# Side-chain changes in an antibody Fv against a HigB family toxin

Target, a type II toxin-antitoxin system HigB family toxin from Hyphomicrobiales (possibly one domain of it): MIVIDRRVLQEFVDSLDEMGVQLAASSALSAWMEEVGRASWTSIGEVKSLYPTARTLSGEHIVFNILGTDYCLDVKVDFEKGIVWTKWIGTPDEHNRTYGTGN

Starting Fv: VH: EVQLVQSGAEVKKPGESLRISCKGSGYTLTNGFIEWVRQMPGKGLEWMGDIFLKDLKTNYSPSFQGHVTISADKSISTAYLQWSSLKASDTAMYYCARFESIDTDANIYWGQGTLVTVSS VL: DIVMTQTPLSLPVTPGEPASISCKSSQSLFSERLKMNGLTWYLQKPGQSPQLLIYWATIRASGVPDRFSGSGSGTDFTLKISRVEAEDVGVYYCQNLLKKPYTFGQGTKLEIK

Predicted structure:
Amino acid sequence: MIVIDRRVLQEFVDSLDEMGVQLAASSALSAWMEEVGRASWTSIGEVKSLYPTARTLSGEHIVFNILGTDYCLDVKVDFEKGIVWTKWIGTPDEHNRTYGTGN
Amino acid sequence: EVQLVQSGAEVKKPGESLRISCKGSGYTLTNGFIEWVRQMPGKGLEWMGDIFLKDLKTNYSPSFQGHVTISADKSISTAYLQWSSLKASDTAMYYCARFESIDTDANIYWGQGTLVTVSS
Amino acid sequence: DIVMTQTPLSLPVTPGEPASISCKSSQSLFSERLKMNGLTWYLQKPGQSPQLLIYWATIRASGVPDRFSGSGSGTDFTLKISRVEAEDVGVYYCQNLLKKPYTFGQGTKLEIK
């Protein structure tokens, strides 16, 4: 898969107000990007075999856990083109407020 | 490419003011931290303080609080370390550093250092 | 402030032999939130700026040879070099990155004997 729109991830890491947290988040995101870059996913089932805690919000959006449950990464996946678009990253509470039922 | 370019060496007298700079090259510094580190001749590294570029909030080591000022001008991707009145004990190498990742290898990038010599 | 104490301060080694450097903190560097230790290691080669070796106590920075490894947790940390090479000469520093002020250890000078 090809990960695009990675500026969202850089802006997120830079926005963290502790350098230790920046290093931890960056390490987790780099591992995620490297794994996705080697993957050839054709279905959500293949995604969940590598990332069992990943979940879908709609048929196109997949949400990954980053640094355990501290952060969630929302992406759009085009399985035909092999593209992963980084759409949003932040805390689960922030994500729920944006995409949750009480939004 | 992440590169921090610091201003050139300075020779000053006690009581003089000085501002040294740390400029991001090849990208714009709009967010994240710039750290300042002192190394006195033949001595170890000392964390002086930092600035968060998003809101320009500063944090100082207690040893440097009130003695130096850390600031930044985001429009020219530059952070500053400043003394209003230098002491001979300020003779040291001064480094800036910054964590970068995502579009580069995750690392702490260091400037080349600015040698400040304060003598009468 | 968290005090970082390195031992030894001077470390003469024969090329090809292992080396080990201890770093102890006056307070735990363990982040309960992140389940990781906020401890970094640097090498400053003669006449150069410091360079990152290890972060979060155990993670090698990009481009760092695998003969370098970090271990430990809480207040006790170790940097190991499995086989010292001539290019490893310099001063090694640990640093607290858990909370400000981000204090350094005193440094360990590694020399070839």

The site ran along two helical stretches of the target, roughly Arg6 to Ser15 and Met19 to Met33, and included the loop between them and a patch around Leu67 and Asp70. Antibody residues are marked VH or VL, and unmarked residues belong to the target. Numbering is sequential along each chain. All structures and binding effects here were computed, and none was measured in a laboratory.

Each variant was made from the parent, meaning the best design up to that point.

## CDR-H2 and CDR-H3

VH F52G removed a ring that lay against Ser15 and Leu16. Following this change, the target was predicted to be bound worse than by the parent, so VH Phe52 stayed. The variant could not be placed reliably on the target, but glycine probably gave up useful packing and may have loosened the loop.

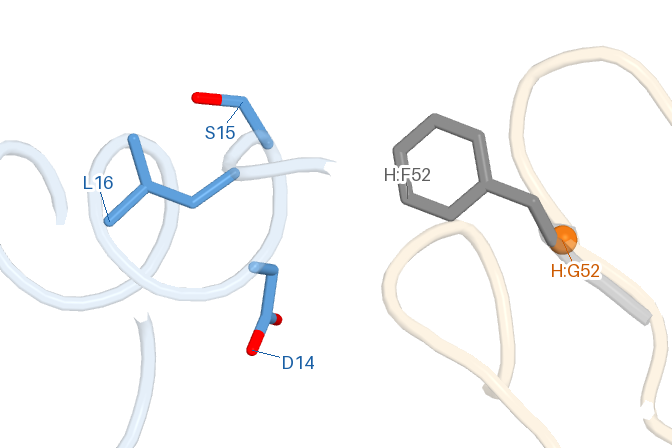
VH F52G laid onto the parent's pose near Asp14, Ser15 and Leu16, with the old side chain gray, the new residue orange and target residues blue. Only one of the repeated predictions is pictured each time, with dashes for its possible hydrogen bonds; the description keeps to bonds found in a majority of the models.

VH F99L and VH E100Q came together. VH Phe99 had touched Val13, Met19, Gln22, Leu23 and Ser26, while VH Glu100 hydrogen-bonded to Gln10 but sat near the similarly charged Asp14. As a result of the pair, predicted affinity increased, and this became the parent. VH Leu99 contacted Gln22 and Leu23, VH Gln100 only grazed Gln10, and VH Asp103 gained a salt bridge to Arg6. Relief of charge repulsion was a plausible reason, though neither change was tested alone.

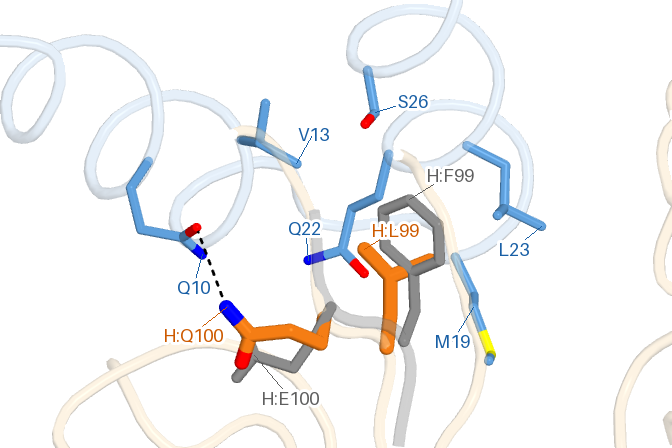
VH F99L and E100Q with Gln10, Met19, Gln22 and Leu23.

VH T104L enlarged a residue that had no consistent target contact. The variant seemed, in the model, to bind about as strongly as the parent and was not kept. The leucine reached Leu9, Leu29, Ser30 and Met33 and made a backbone hydrogen bond to Ser26, while VH Arg98 lost its salt bridge to Asp14. The contacts did not clearly explain the tie.

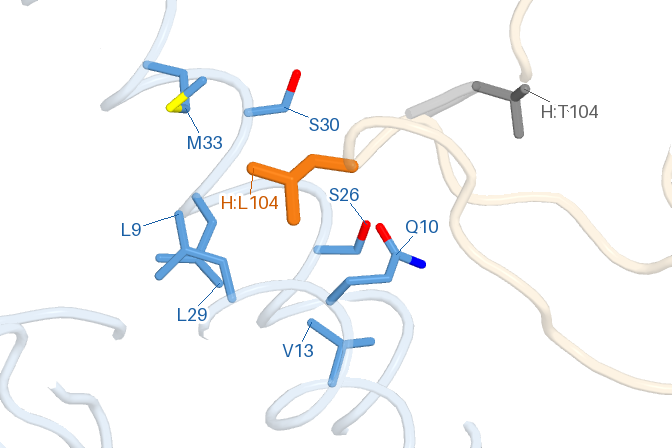
VH T104L near Leu9, Ser26, Leu29 and Met33, with the parent laid onto the new pose.

## The light chain and neighboring CDR-H3

VL L34F replaced a leucine resting on Val21 and Leu67. Following the swap, the target was expected to be bound about as well as by the parent, which was retained. The ring kept both contacts and added Ala24, suggesting that leucine already covered this hydrophobic patch adequately.

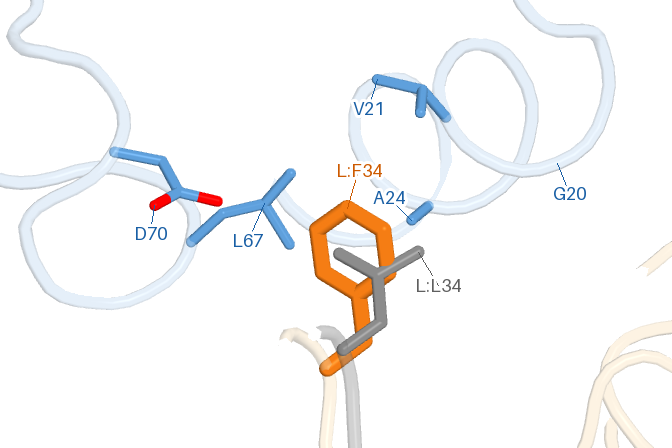
VL L34F beside Val21, Ala24 and Leu67.

The next variant combined VH R98V, VH Q100H, VH D103P and VL I59Y. VH Arg98 and VH Asp103 had formed salt bridges with Asp14 and Arg6, respectively, while VH Gln100 brushed Gln10 and VL Ile59 brushed Ser27. Computed affinity decreased, and the set was dropped. No dependable pose emerged. Lost charge pairing or a proline-distorted CDR-H3 could have contributed, but no single change could be blamed.

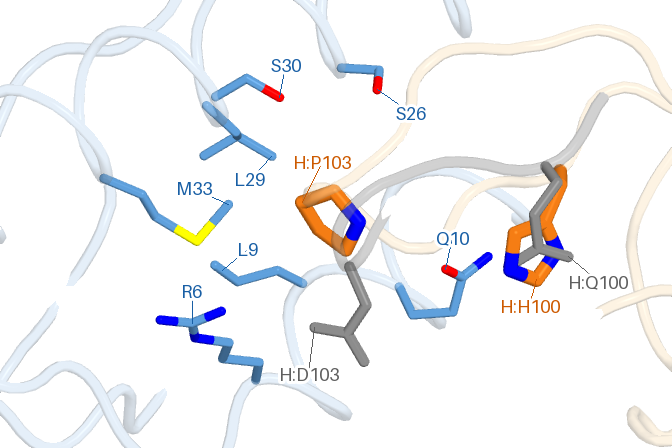
VH D103P and Q100H laid onto the parent's pose near Arg6, Gln10 and Ser26.

VL Y55H altered a framework tyrosine lying against Leu23 and Ser27. This variant appeared in the prediction to bind more strongly than the parent and replaced it. The histidine kept only Leu23, but VH Ile102 gained Ser26, and VH Ala106 gained Ser26 and Ser27. The smaller ring may have let CDR-H3 settle closer in this background.

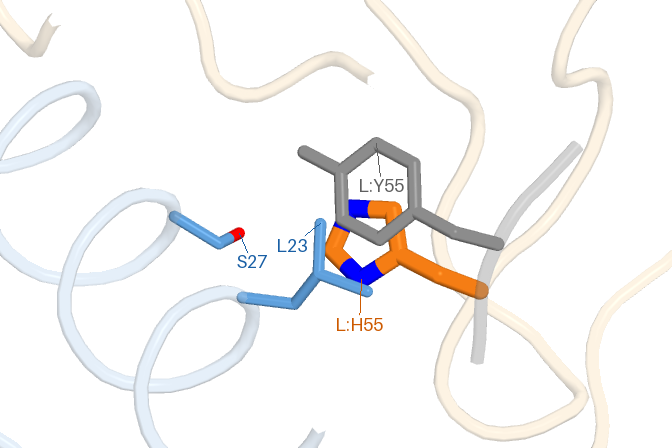
VL Y55H with Leu23 and Ser27.

## Around Asp14 and the two helices

VH G32H, VH F33Y, VH F52M and VL L97D were tried together. VH Gly32 had shared a backbone hydrogen bond with Asp14, VH Phe33 covered Asp17 through Met19 plus Gln22, VH Phe52 covered Ser15 through Asp17, and VL Leu97 skimmed Gly20 and Leu23. Following these changes, the target was predicted to be bound far worse, and the parent stood. Without a trustworthy pose the cause was uncertain, though crowding at the glycine position or a new carboxylate near an acidic loop could have hurt.

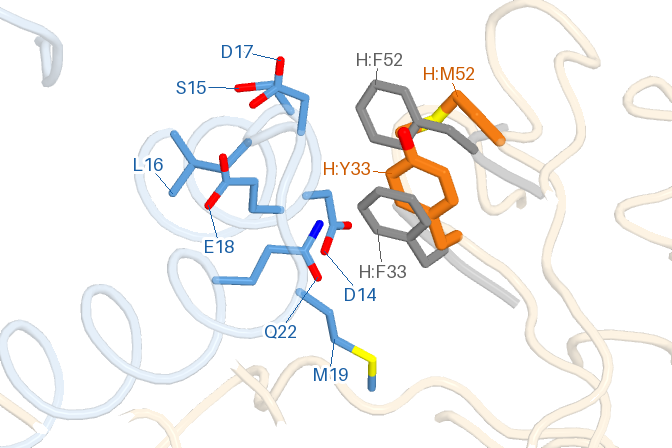
VH F33Y and F52M laid onto the parent's pose along Asp14 through Met19 and Gln22.

VH T104L was then made in the current parent, where the threonine lightly touched Ser30. As a result, modelled affinity increased, and the change was kept. The leucine packed against Leu9, Gln10, Leu29 and Met33, with a backbone hydrogen bond to Ser26, taking over Leu9 and Leu29 from VH Ile102. VH Ser101 also gained a hydrogen bond to Asp14. Burial between the helices probably helped, although the earlier tie suggested that the benefit depended on the surrounding residues.

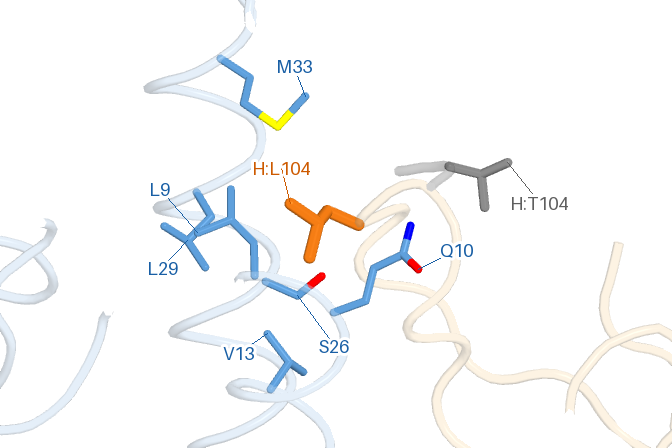
VH T104L among Leu9, Gln10, Leu29 and Met33, with the parent laid onto the new pose.

VH R98L and VL R33K replaced two arginines. The first had paired with Asp14, and the second had paired with Asp70, hydrogen-bonded to Tyr71 and touched Val21. The variant seemed by computation to bind more strongly and became the parent. VH Leu98 made no lasting target contact, and VL Lys33 merely rested against Asp70. Elsewhere, VH Gly32 and VH Ser101 lost their hydrogen bonds to Asp14, while VH Asp50 and VH Leu99 gained Met19 and VH Lys54 gained Ser15. Closer packing around Met19 may have outweighed the polar losses, but the two changes were not separated.

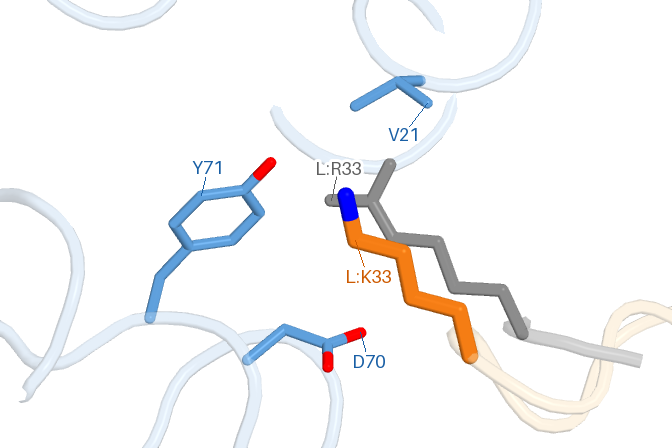
VL R33K with Val21, Asp70 and Tyr71.

VH S101F came with VH A106T. VH Ser101 had hydrogen-bonded to Gln10 and Ser26, and VH Ala106 touched Leu23. Following this pair, predicted binding was far worse, and both were discarded. VH Phe101 kept the backbone bond to Gln10 and contacted Val13, Gln22, Leu23 and Ser26, while VH Thr106 stayed on Leu23. Losing the serine's hydroxyl bonds, or adding bulk at either position, probably cost more than the new packing returned.

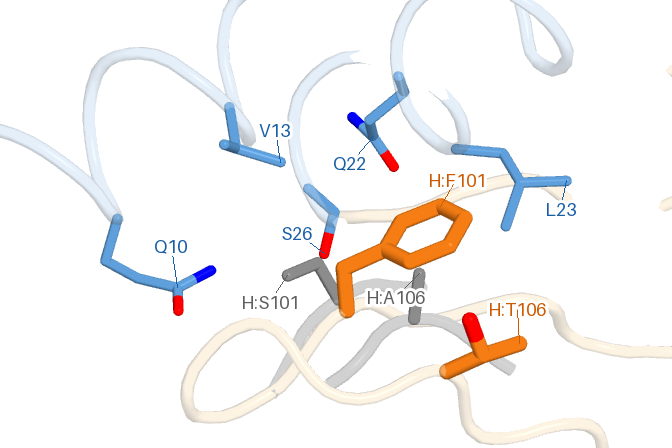
VH S101F and A106T with Gln10, Val13, Leu23 and Ser26.

## The turn around Met19

VH N31Y, D50R, F52K and A106V changed residues touching, respectively, Asp14, Met19, Leu16 with Asp17, and Leu23. Computed affinity fell sharply as a result, and the parent was retained. VH Tyr31 and VH Val106 kept their partners, but VH Arg50 hardly reached Met19, VH Lys52 lost Leu16, and VH Phe33 lost Asp17, Glu18 and Gln22. The set apparently disrupted packing on this loop, and added positive charge did not compensate despite the nearby acids.

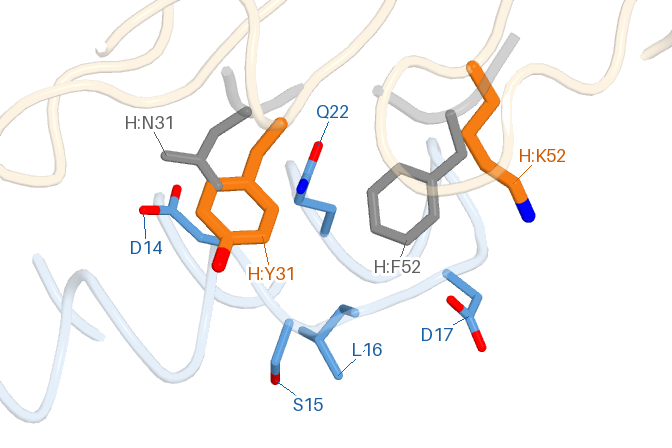
VH F52K and N31Y near Asp14, Ser15, Leu16 and Asp17.

VL W56F replaced a tryptophan that hydrogen-bonded to the Gly20 backbone and lay across Gly20, Leu23 and Ala24. In the model, the variant seemed to bind less strongly, so the tryptophan stayed. Phenylalanine held Leu23 and Ala24 but lost Gly20, probably because it was smaller and lacked the indole NH donor.

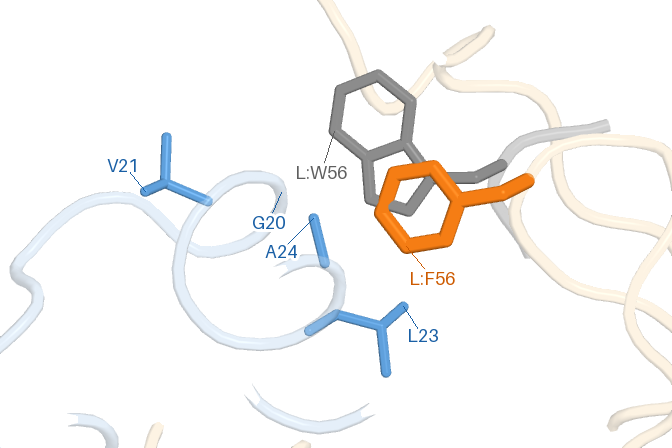
VL W56F with Gly20, Leu23 and Ala24.

VH F33P took away the ring spanning Asp17, Glu18, Met19 and Gln22. Following this change, the target was expected to be bound far worse, and the variant was dropped. Proline only grazed Met19, and VH Asp50 and VL Tyr102 lost that residue. The ring likely formed one wall of the pocket around the methionine, though proline may also have distorted the backbone.

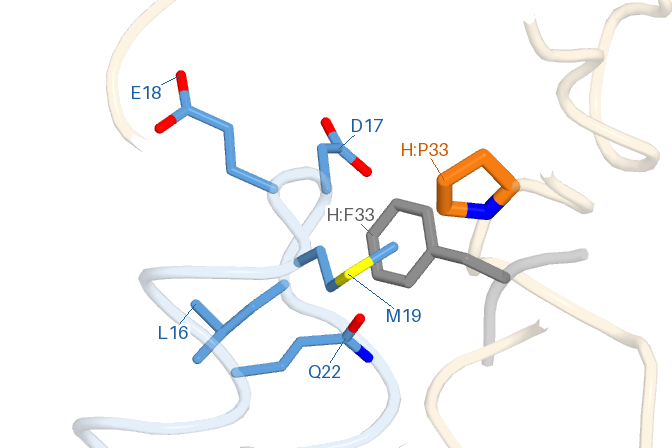
VH F33P with Asp17, Glu18, Met19 and Gln22.

## The acidic rim and the flanking pockets

VH E35L and VH Q100V were combined with two reversions, VL K33R and VL H55Y. The outgoing residues had touched Met19, Gln22 (faintly), Asp70 and Leu23, in that order. As a result of the four changes, predicted affinity increased, and all were carried forward. VH Leu35 contacted Met19, VH Val100 still only brushed Gln22, VL Arg33 formed salt bridges with Glu18 and Asp70, and VL Tyr55 regained Ser27. A nonpolar neighbor for Met19 and the double charge pairing were both plausible contributors, but neither was isolated.

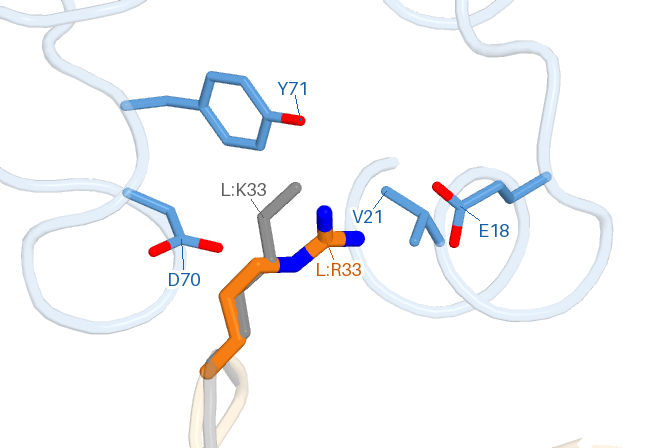
VL K33R with Glu18, Val21, Asp70 and Tyr71.

VH F52Y added a hydroxyl to the ring on Leu16 and Asp17. The variant appeared in the prediction to bind about as strongly as the parent and was not adopted. Tyrosine kept that packing and hydrogen-bonded to the Asp14 and Ser15 backbones, while VH Lys54 lost Ser15. The new bonds may simply have replaced bonds to water.

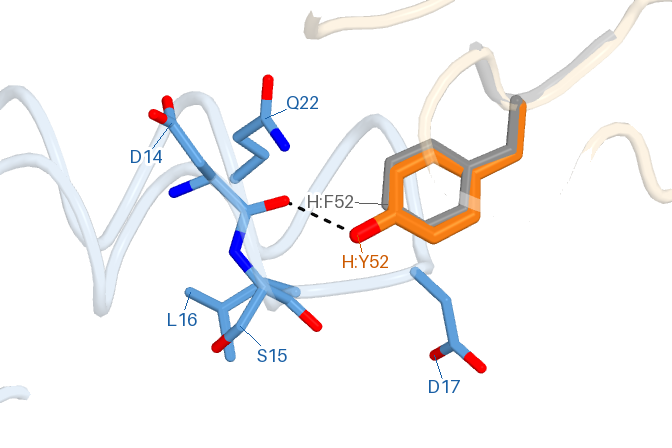
VH F52Y beside Asp14, Ser15, Leu16 and Asp17.

VH L104F replaced a leucine touching Leu9, Gln10, Leu29 and Ser30, with backbone hydrogen bonds to Gln10 and Ser26. Following the change, the target was predicted to be bound about as well as before, and leucine stayed. The ring preserved those interactions and added Arg6, Val13 and Met33, which suggested that extra bulk offered little here.

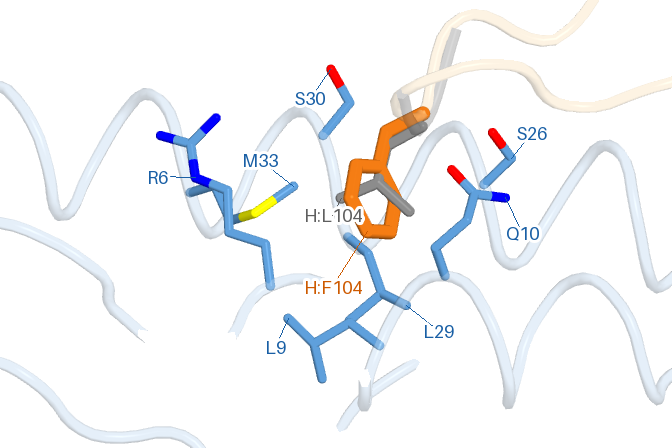
VH L104F among Arg6, Leu9, Leu29 and Met33.

## The whole interface

The best design overall was the variant that introduced VH E35L and VH Q100V with the two VL reversions, and it was predicted to bind far better than the start, with a confidently modelled interface. Its net changes were all in VH: E35L, R98L, F99L, E100V and T104L.

Final Fv: VH: EVQLVQSGAEVKKPGESLRISCKGSGYTLTNGFILWVRQMPGKGLEWMGDIFLKDLKTNYSPSFQGHVTISADKSISTAYLQWSSLKASDTAMYYCALLVSIDLDANIYWGQGTLVTVSS VL: DIVMTQTPLSLPVTPGEPASISCKSSQSLFSERLKMNGLTWYLQKPGQSPQLLIYWATIRASGVPDRFSGSGSGTDFTLKISRVEAEDVGVYYCQNLLKKPYTFGQGTKLEIK

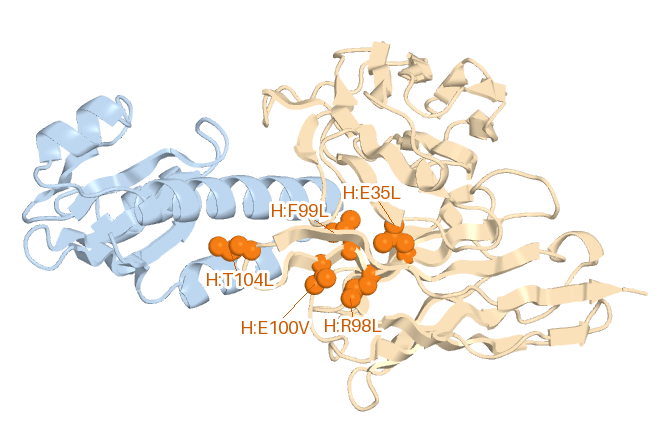
The final complex, with the target pale blue, the Fv pale orange and side chains that differ from the start as orange spheres.

The predictions favored a largely nonpolar enclosure for Met19 and Leu23, built from VH Phe33, VH Leu35, VH Leu99, VL Tyr102 and VL Trp56, whose indole also bonded to Gly20. They favored an aromatic ring at VH 52 over Leu16 and Asp17, and accepted leucine or phenylalanine both at VH 104 between the helices and at VL 34 against Val21 and Leu67. The best design also had a small hydrogen-bonding serine at VH 101, uncharged residues at VH 98 and VH 100, and VL Arg33 between Glu18 and Asp70.

The predictions argued against proline at VH 33, glycine at VH 52 and phenylalanine at VL 56. On the weaker evidence of combined changes, they also discouraged an acid at VH 100, added bulk at VH 101 and VH 106, and positive charges in place of the packing at VH 50 and VH 52.